An aspartate sits in a loop of the target, a bacterial PilZ domain-containing protein, and brings a negative charge to a site that also offers phenylalanine and isoleucine side chains. The binder facing it is a nanobody of 117 residues. All structures and outcomes here come from computation, and none has been measured experimentally.

Target sequence: MTGDDRRRFERKPTSIRVEITHPAFGTIIGFARDISDGGASVLIENQPLPPVGTVVQVRFKKLVGSINSEPTDMRVMHHHRNVVGLMFAPQ

Starting nanobody: QLQLVESGGGLVQAGGSMRLSCAASGFTYIYSNGWHRQAPGKQRELVAKIILDREEYDDSVKGRFTISRDNTKNTVYLQMNSLKVEDTAVYYCAARILNRSGASKYWGQGTQVTVSS

In silico complex, binder last:
Amino acid sequence: MTGDDRRRFERKPTSIRVEITHPAFGTIIGFARDISDGGASVLIENQPLPPVGTVVQVRFKKLVGSINSEPTDMRVMHHHRNVVGLMFAPQ
Amino acid sequence: QLQLVESGGGLVQAGGSMRLSCAASGFTYIYSNGWHRQAPGKQRELVAKIILDREEYDDSVKGRFTISRDNTKNTVYLQMNSLKVEDTAVYYCAARILNRSGASKYWGQGTQVTVSS
């Protein structure tokens, strides 16, 4: 959208709302700056982090529009402070 | 059913410009598009990638190439300016989607770009 401000550092990062769902804890809301080929790092504030090793259902949403039409299964790989690393299953 | 079709390649003089298009059909949600190229005798290399709204470029093309996406047409573009002979390659479009079990990657058939001096 703001194409004229082309300094690399000055580009606004994409903000992605992440909904992490599991029967044991319901839905946890976080944010990601990006989705990589292998997964996503998700910041979660003021909520318990999903346990490492758990397979969760994940929905990614931009401010306008959805990124996936159905939840995608991802595994919780690690925690670093309030950041959770999620990985797609190998395909 | 799922298909990526590149177009816009051909012959161009060094210093010239060319725009490649990649039309996607049968896809519902593409979260990432990319352009790769393969010169004779070399490995296929990433040229440009767009993940959602974030663009990434190989150092050899920064400032000369621009990737863009028109979501209403499910089409991704590569604008190539200030072309050099070393840009000669087959250019491949790639798309990634999210499904229930993970992410899947799809490739187009490629389009030849030839830059003459």

Numbering runs sequentially along each chain and follows no antibody scheme. The aspartate is target D37, which initially forms salt bridges with binder K49 and R96, in the binding loops CDR2 and CDR3.

## Variant 1: position 99

With N to I at position 99, the nanobody is predicted to end up binding better. This CDR3 residue hydrogen-bonds to target T72 through its backbone both before and after, while binder Y29 loses contact with target S69. These contacts do not explain the gain. I99 is carried forward.

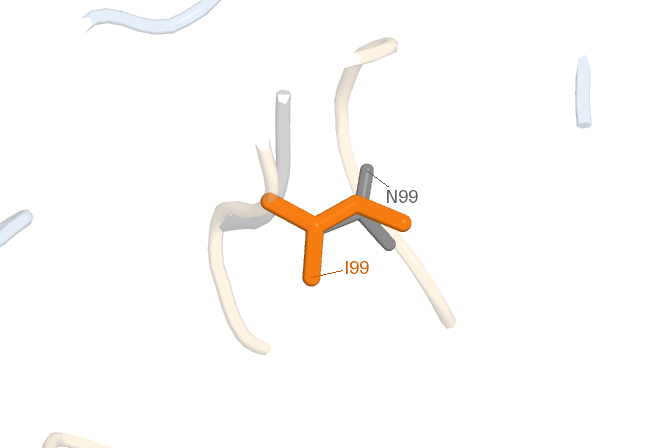
N to I at position 99, with the old side chain gray and the new one orange; target residues, blue in other close-ups, are too distant to appear. Here and below, any dashes link polar atoms that lie close in one sampled model; the description keeps to bonds found in a majority of the models.

## Variant 2: position 98

In the model, L to W at position 98 likely disfavors complex formation, and heavily. The CDR3 leucine rests against target F60, N68 and F88, whereas the tryptophan variant cannot be placed reliably. The double ring may be too large for this mostly hydrophobic spot. L98 stays.

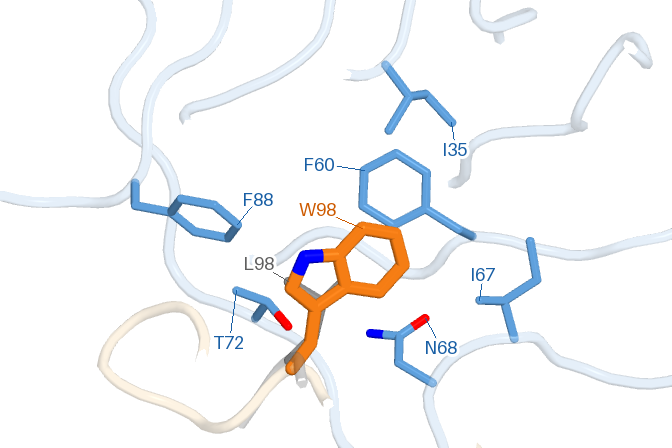
L to W at position 98, with target I35, F60, I67, N68, T72 and F88.

## Variant 3: position 29

It would seem that Y to L at position 29 leaves predicted affinity about where it was. The CDR1 tyrosine lies against target I67 in the best design so far, but leucine finds no lasting partner. Its neighbors may compensate: binder I30 reaches I67, while binder Y31 meets target F88 and hydrogen-bonds to the target's S36 backbone. The substitution is not kept.

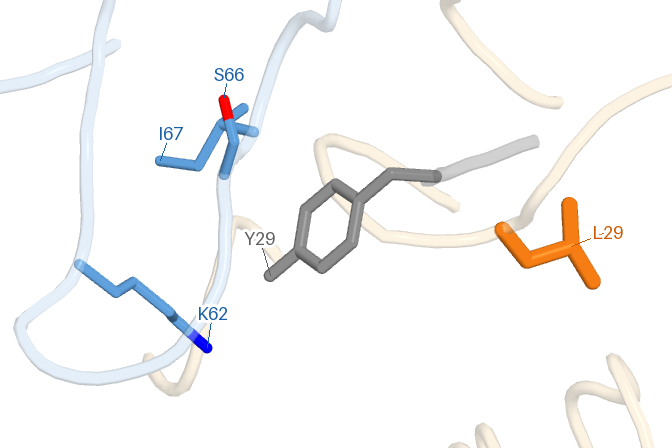
Y to L at position 29, with target K62, S66 and I67.

## Variant 4: position 98

L to T at position 98 is computed to be highly unfavorable for binding. Without leucine against target F60, N68 and F88, no dependable arrangement of the complex emerges. Threonine is shorter and more polar, so together with tryptophan it suggests a need for a medium-sized hydrophobic side chain. Leucine is retained.

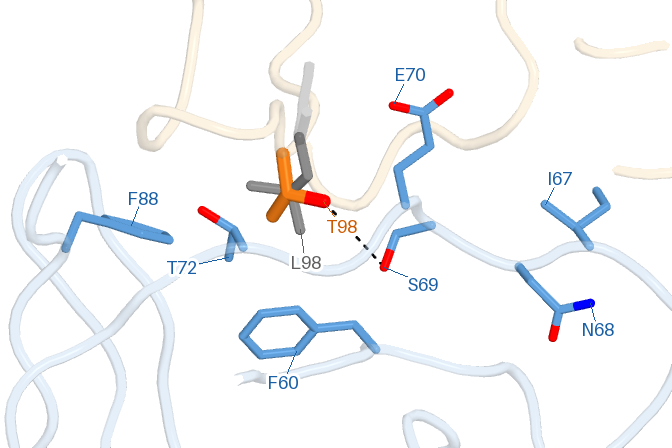
L to T at position 98, with target residues including F60, N68 and F88.

## Variant 5: position 101

Note that S to F at position 101 is expected to weaken the complex. The CDR3 serine makes a backbone hydrogen bond to target Q91, whereas phenylalanine only grazes target D73, A89, P90 and Q91. The binder shifts, and its Y29 regains target S69. The ring apparently finds too little packing to repay the rearrangement, and S101 stays.

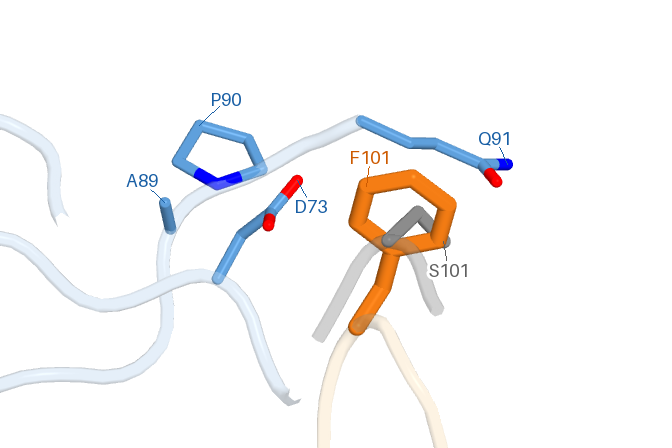
S to F at position 101, with target D73, A89, P90 and Q91.

## Variant 6: position 96

As for R to I at position 96, the modelled nanobody ends up binding better. This CDR3 position gives up its salt bridge with target D37 but still lies against that residue. Binder S32 gains a hydrogen bond to D37, and binder Y31 leaves target I35 to meet F88 and bond with the S36 backbone.

A smaller, uncharged side chain may let CDR1 settle more closely, which would show how a salt bridge can be worth less than the contacts it hinders. I96 joins I99 in the best design so far.

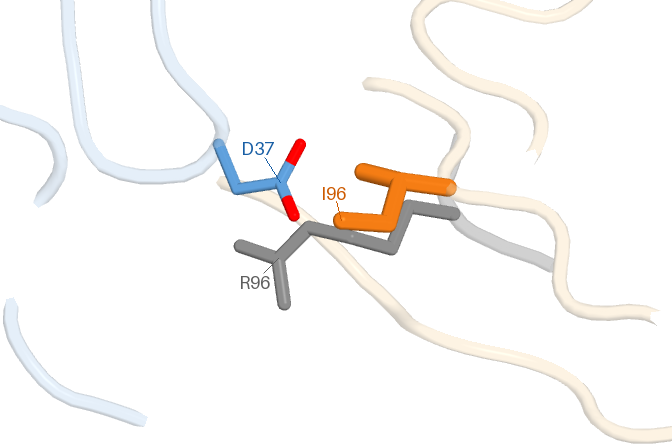
R to I at position 96, with target D37.

## Variant 7: position 29

Y to N at position 29 likely favors complex formation, according to the prediction. Its contact moves from target I67 to N68. In CDR2, L52 gains target F60 and D53 bonds to the target's S15 backbone, although R54 loses its salt bridge with target D34 and approaches the similarly charged target R11.

Since leucine made little difference, removing the ring seems insufficient, and a small polar residue may help the loops seat themselves. N29 is carried forward.

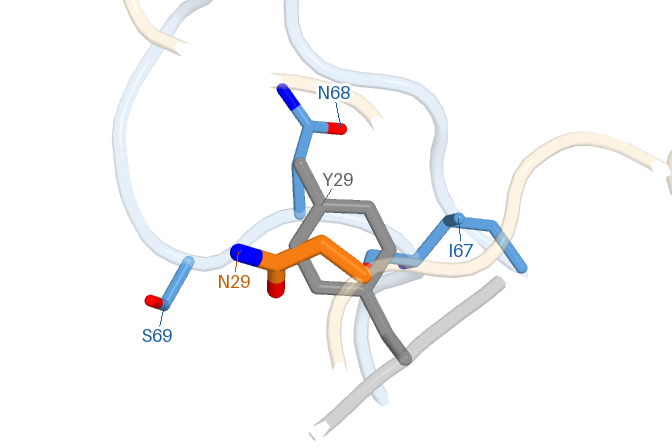
Y to N at position 29, with the old binder laid onto the new pose beside target I67, N68 and S69.

## Variant 8: position 53

D to L at position 53 would seem to leave computed affinity much as it was. The CDR2 aspartate touches target T14 and I16 and hydrogen-bonds to the backbone and side chain of S15; leucine keeps only I16. Other changes may offset the loss: binder K105 forms a salt bridge with target D37, and binder R54 leaves target R11 and bonds to the A32 backbone. D53 stays.

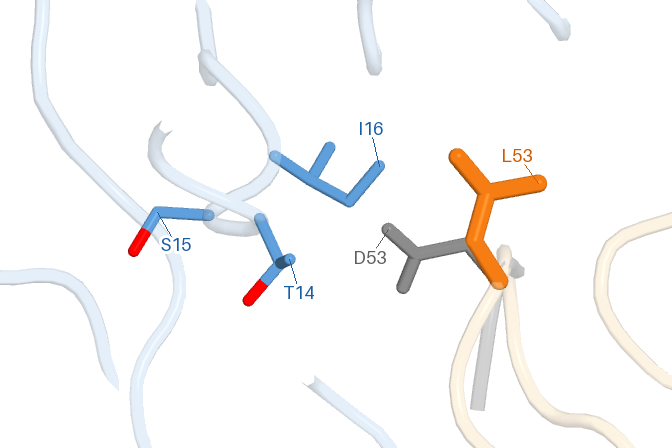
D to L at position 53, with target T14, S15 and I16.

## Variant 9: position 100

R to Y at position 100 is predicted to be neutral for binding. Either CDR3 residue hydrogen-bonds to target D73, backbone to backbone, which probably makes the side chain secondary. Elsewhere, binder Y31 adds contact with target S36, and binder R54 moves clear of target R11. R100 is retained.

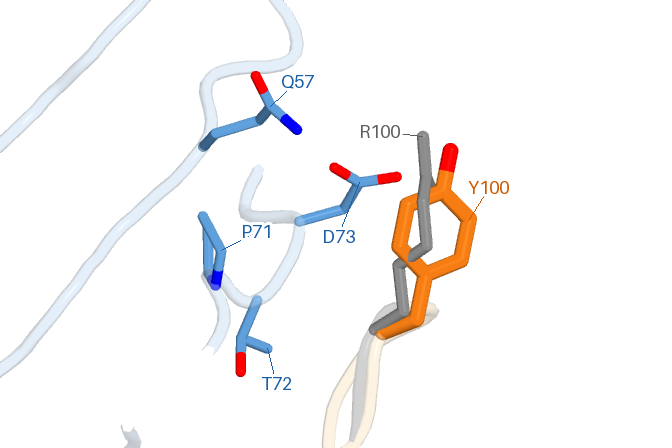
R to Y at position 100, with target Q57, P71, T72 and D73.

## Variant 10: position 99

I to P at position 99 is expected to weaken the complex greatly. The backbone hydrogen bond to target T72 persists, so the contacts offer no explanation. Proline restricts backbone angles and might strain CDR3 in a way that asparagine and isoleucine do not. I99 stays.

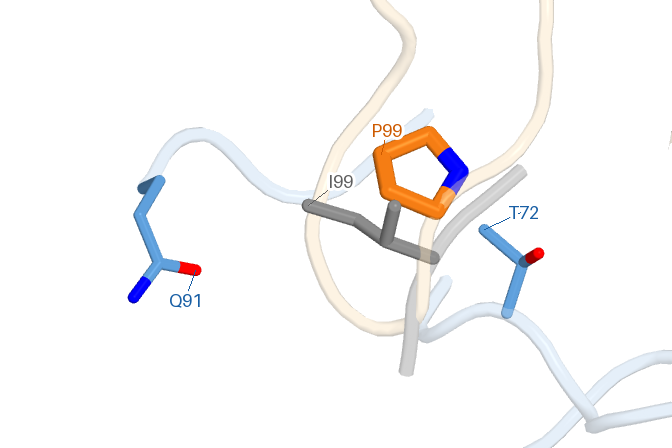
I to P at position 99, with target T72 and Q91.

## Variant 11: position 31

With Y to V at position 31, the nanobody is predicted to bind far worse. In the best design so far, this CDR1 tyrosine lies against target D37, F60 and F88 and hydrogen-bonds to the backbones of S36 and G39. The valine variant has no trustworthy placement, plausibly because it lacks both the ring's reach and its hydroxyl. Y31 is kept.

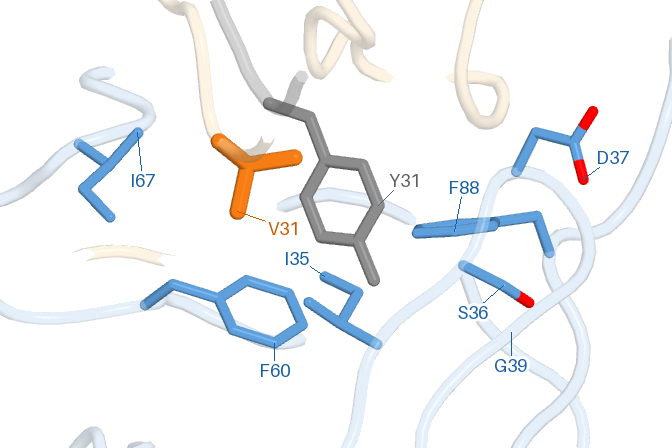
Y to V at position 31, with target residues including S36, D37, G39, F60 and F88.

## Variant 12: position 31

Y to F at position 31 likely disfavors formation of the modelled complex. The ring still meets target D37, F60 and F88, but the bonds to S36 and G39 disappear with the hydroxyl. A new backbone hydrogen bond from binder A103 to target Q91 does not make up the difference. The loss is milder than with valine, suggesting that ring and hydroxyl both contribute. Tyrosine stays.

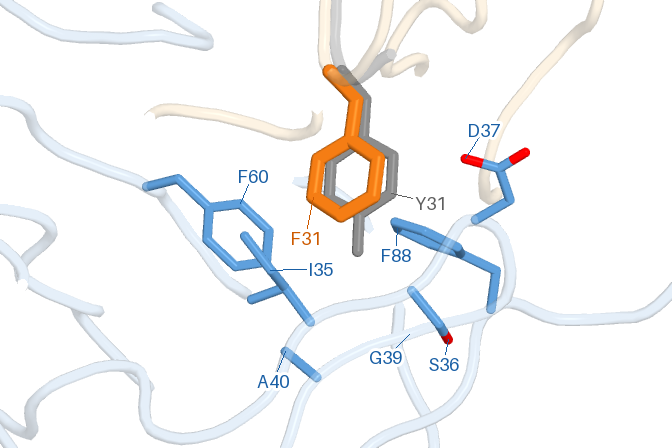
Y to F at position 31, with target residues including S36, G39, F60 and F88.

## Variant 13: position 53

It would seem that D to Y at position 53 leaves predicted affinity about level. Tyrosine keeps target I16 but loses T14 and the hydrogen bonds to S15. Binder R54 no longer sits near target R11, and less repulsion may balance the loss. The substitution is not adopted.

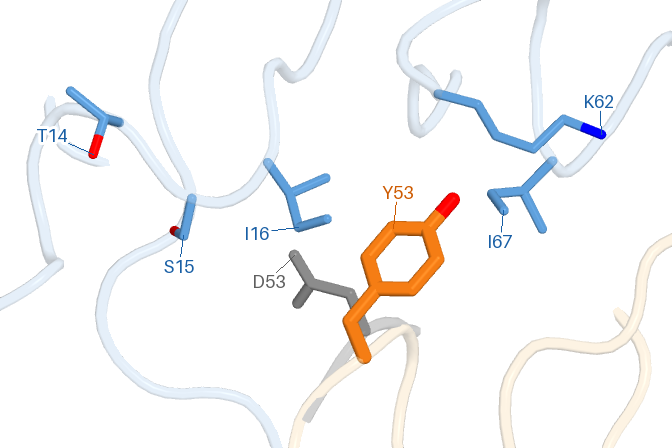
D to Y at position 53, with target T14, S15, I16, K62 and I67.

## Variant 14: position 53

D to E at position 53 is computed to be neutral for binding. Glutamate preserves the charge, yet it too holds only target I16 and lets go of T14 and S15. Binder R54 leaves target R11 and bonds to the target's A32 backbone. Charge at position 53 appears to matter little, and aspartate stays.

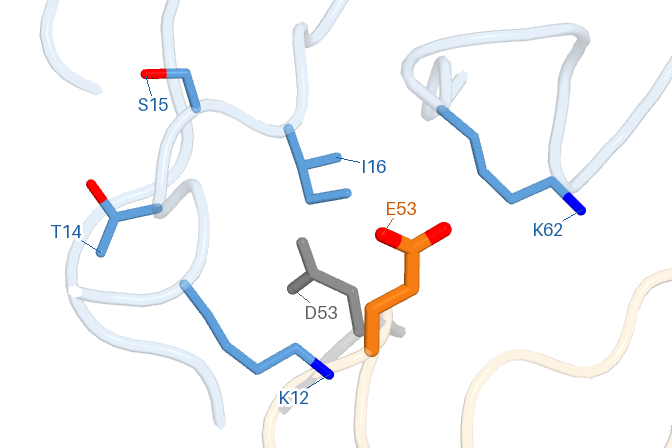
D to E at position 53, with target K12, T14, S15, I16 and K62.

## Variant 15: position 53

Note that D to F at position 53 is expected to leave the complex about as stable as before. Phenylalanine retains target I16 and trades T14 and S15 for a backbone hydrogen bond to K12, while binder R54 again parts from target R11. Every residue tried here reaches I16, which may explain the tolerance. D53 is retained.

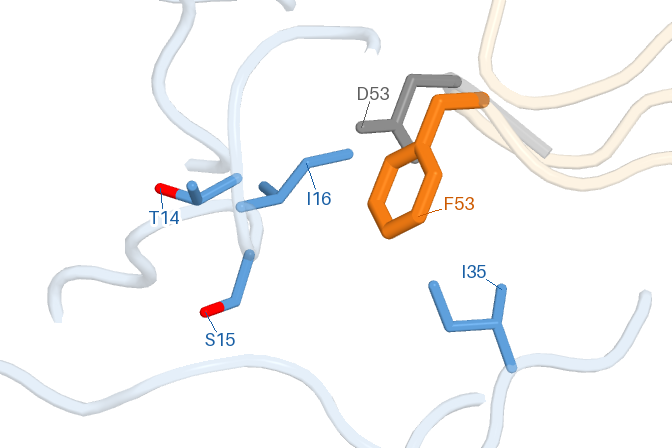
D to F at position 53, with target T14, S15, I16 and I35.

## Variant 16: position 101

As for S to R at position 101, the modelled nanobody binds about as well as before. Serine now only skims target D73, A89 and Q91, and arginine likewise brushes T72, D73, A89 and P90. Binder G102 gains a backbone hydrogen bond to target T72, while binder D53 loses its bond to the target's S15 backbone. Since flexible arginine is tolerated, size alone probably does not explain the phenylalanine result here. S101 stays.

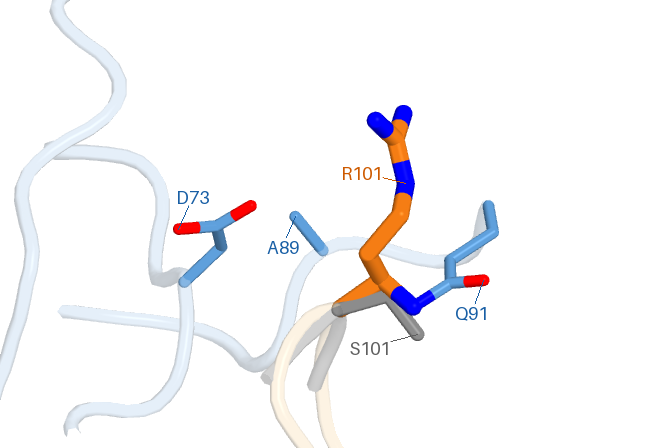
S to R at position 101, with target D73, A89 and Q91.

## Variant 17: position 31

Y to N at position 31 is predicted to disfavor complex formation strongly. The variant cannot be positioned with confidence. Asparagine can form hydrogen bonds, but is presumably too short to reach the target's S36 and G39 backbones while covering F60 and F88 as tyrosine does. Y31 is kept.

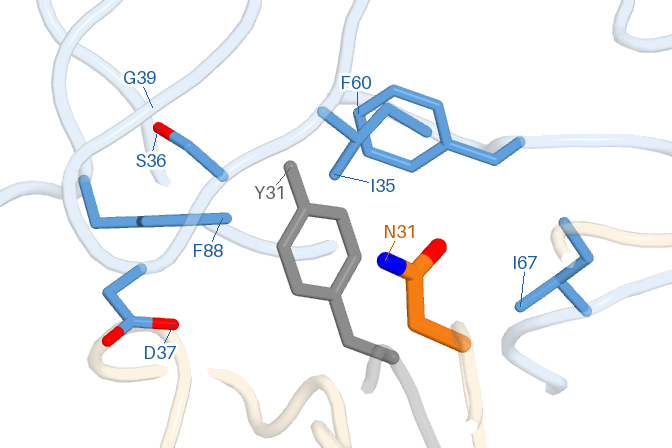
Y to N at position 31, with target residues including S36, D37, G39, F60 and F88.

## Variant 18: position 96

It would seem that I to L at position 96 leaves computed affinity about where it was. Both isomers rest against target D37, suggesting that the exact branching of a compact, nonpolar side chain matters little here. I96 stays.

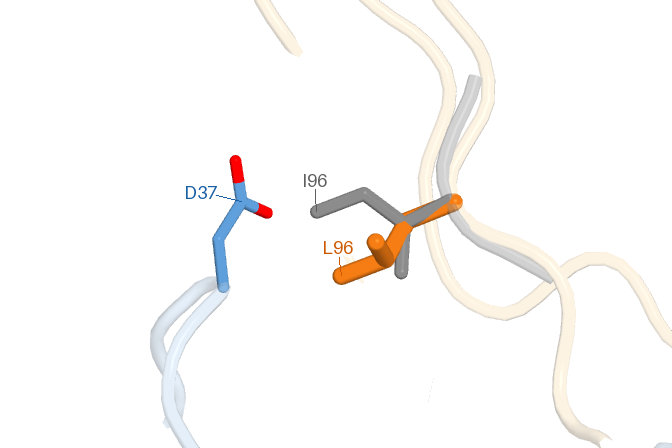
I to L at position 96, with target D37.

## The resulting design and what the target wants

The best design overall is variant 7, which combines N to I at position 99, R to I at position 96 and Y to N at position 29. It is predicted to bind far better than the start, and its interface is modelled with confidence.

Final sequence: QLQLVESGGGLVQAGGSMRLSCAASGFTNIYSNGWHRQAPGKQRELVAKIILDREEYDDSVKGRFTISRDNTKNTVYLQMNSLKVEDTAVYYCAAIILIRSGASKYWGQGTQVTVSS

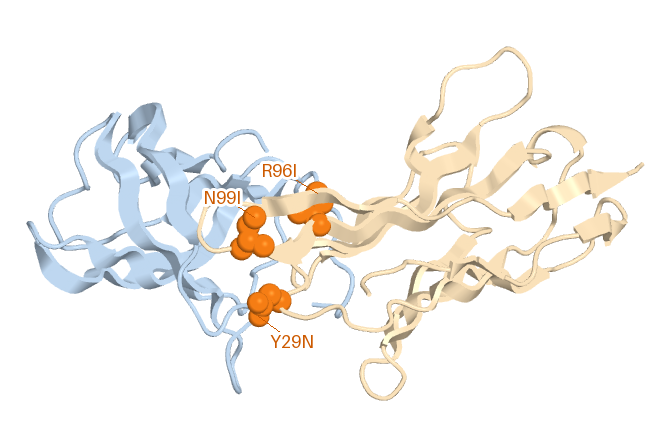
The whole final complex, with the target pale blue, the binder pale orange and the side chains that differ from the start as orange spheres.

The predictions favor a binder that covers target F60 and F88 with tyrosine at position 31 and leucine at 98, the tyrosine also bonding to the target backbone. Beside target D37 they prefer isoleucine or leucine at 96 to arginine, with binder K49 and S32 supplying the polar contacts. They also favor asparagine at 29 and isoleucine at 99, where CDR3 bonds through its backbone to target T72 and, from position 100, to D73. Binder I51, L52 and A103 add nonpolar contacts, though no variant tests them.

Position 53 accepts acidic, aliphatic and aromatic residues, position 100 arginine or tyrosine, and position 101 serine or arginine. The predictions argue against removing the ring or hydroxyl at 31, a much bulkier or a small polar residue at 98, proline at 99 and phenylalanine at 101.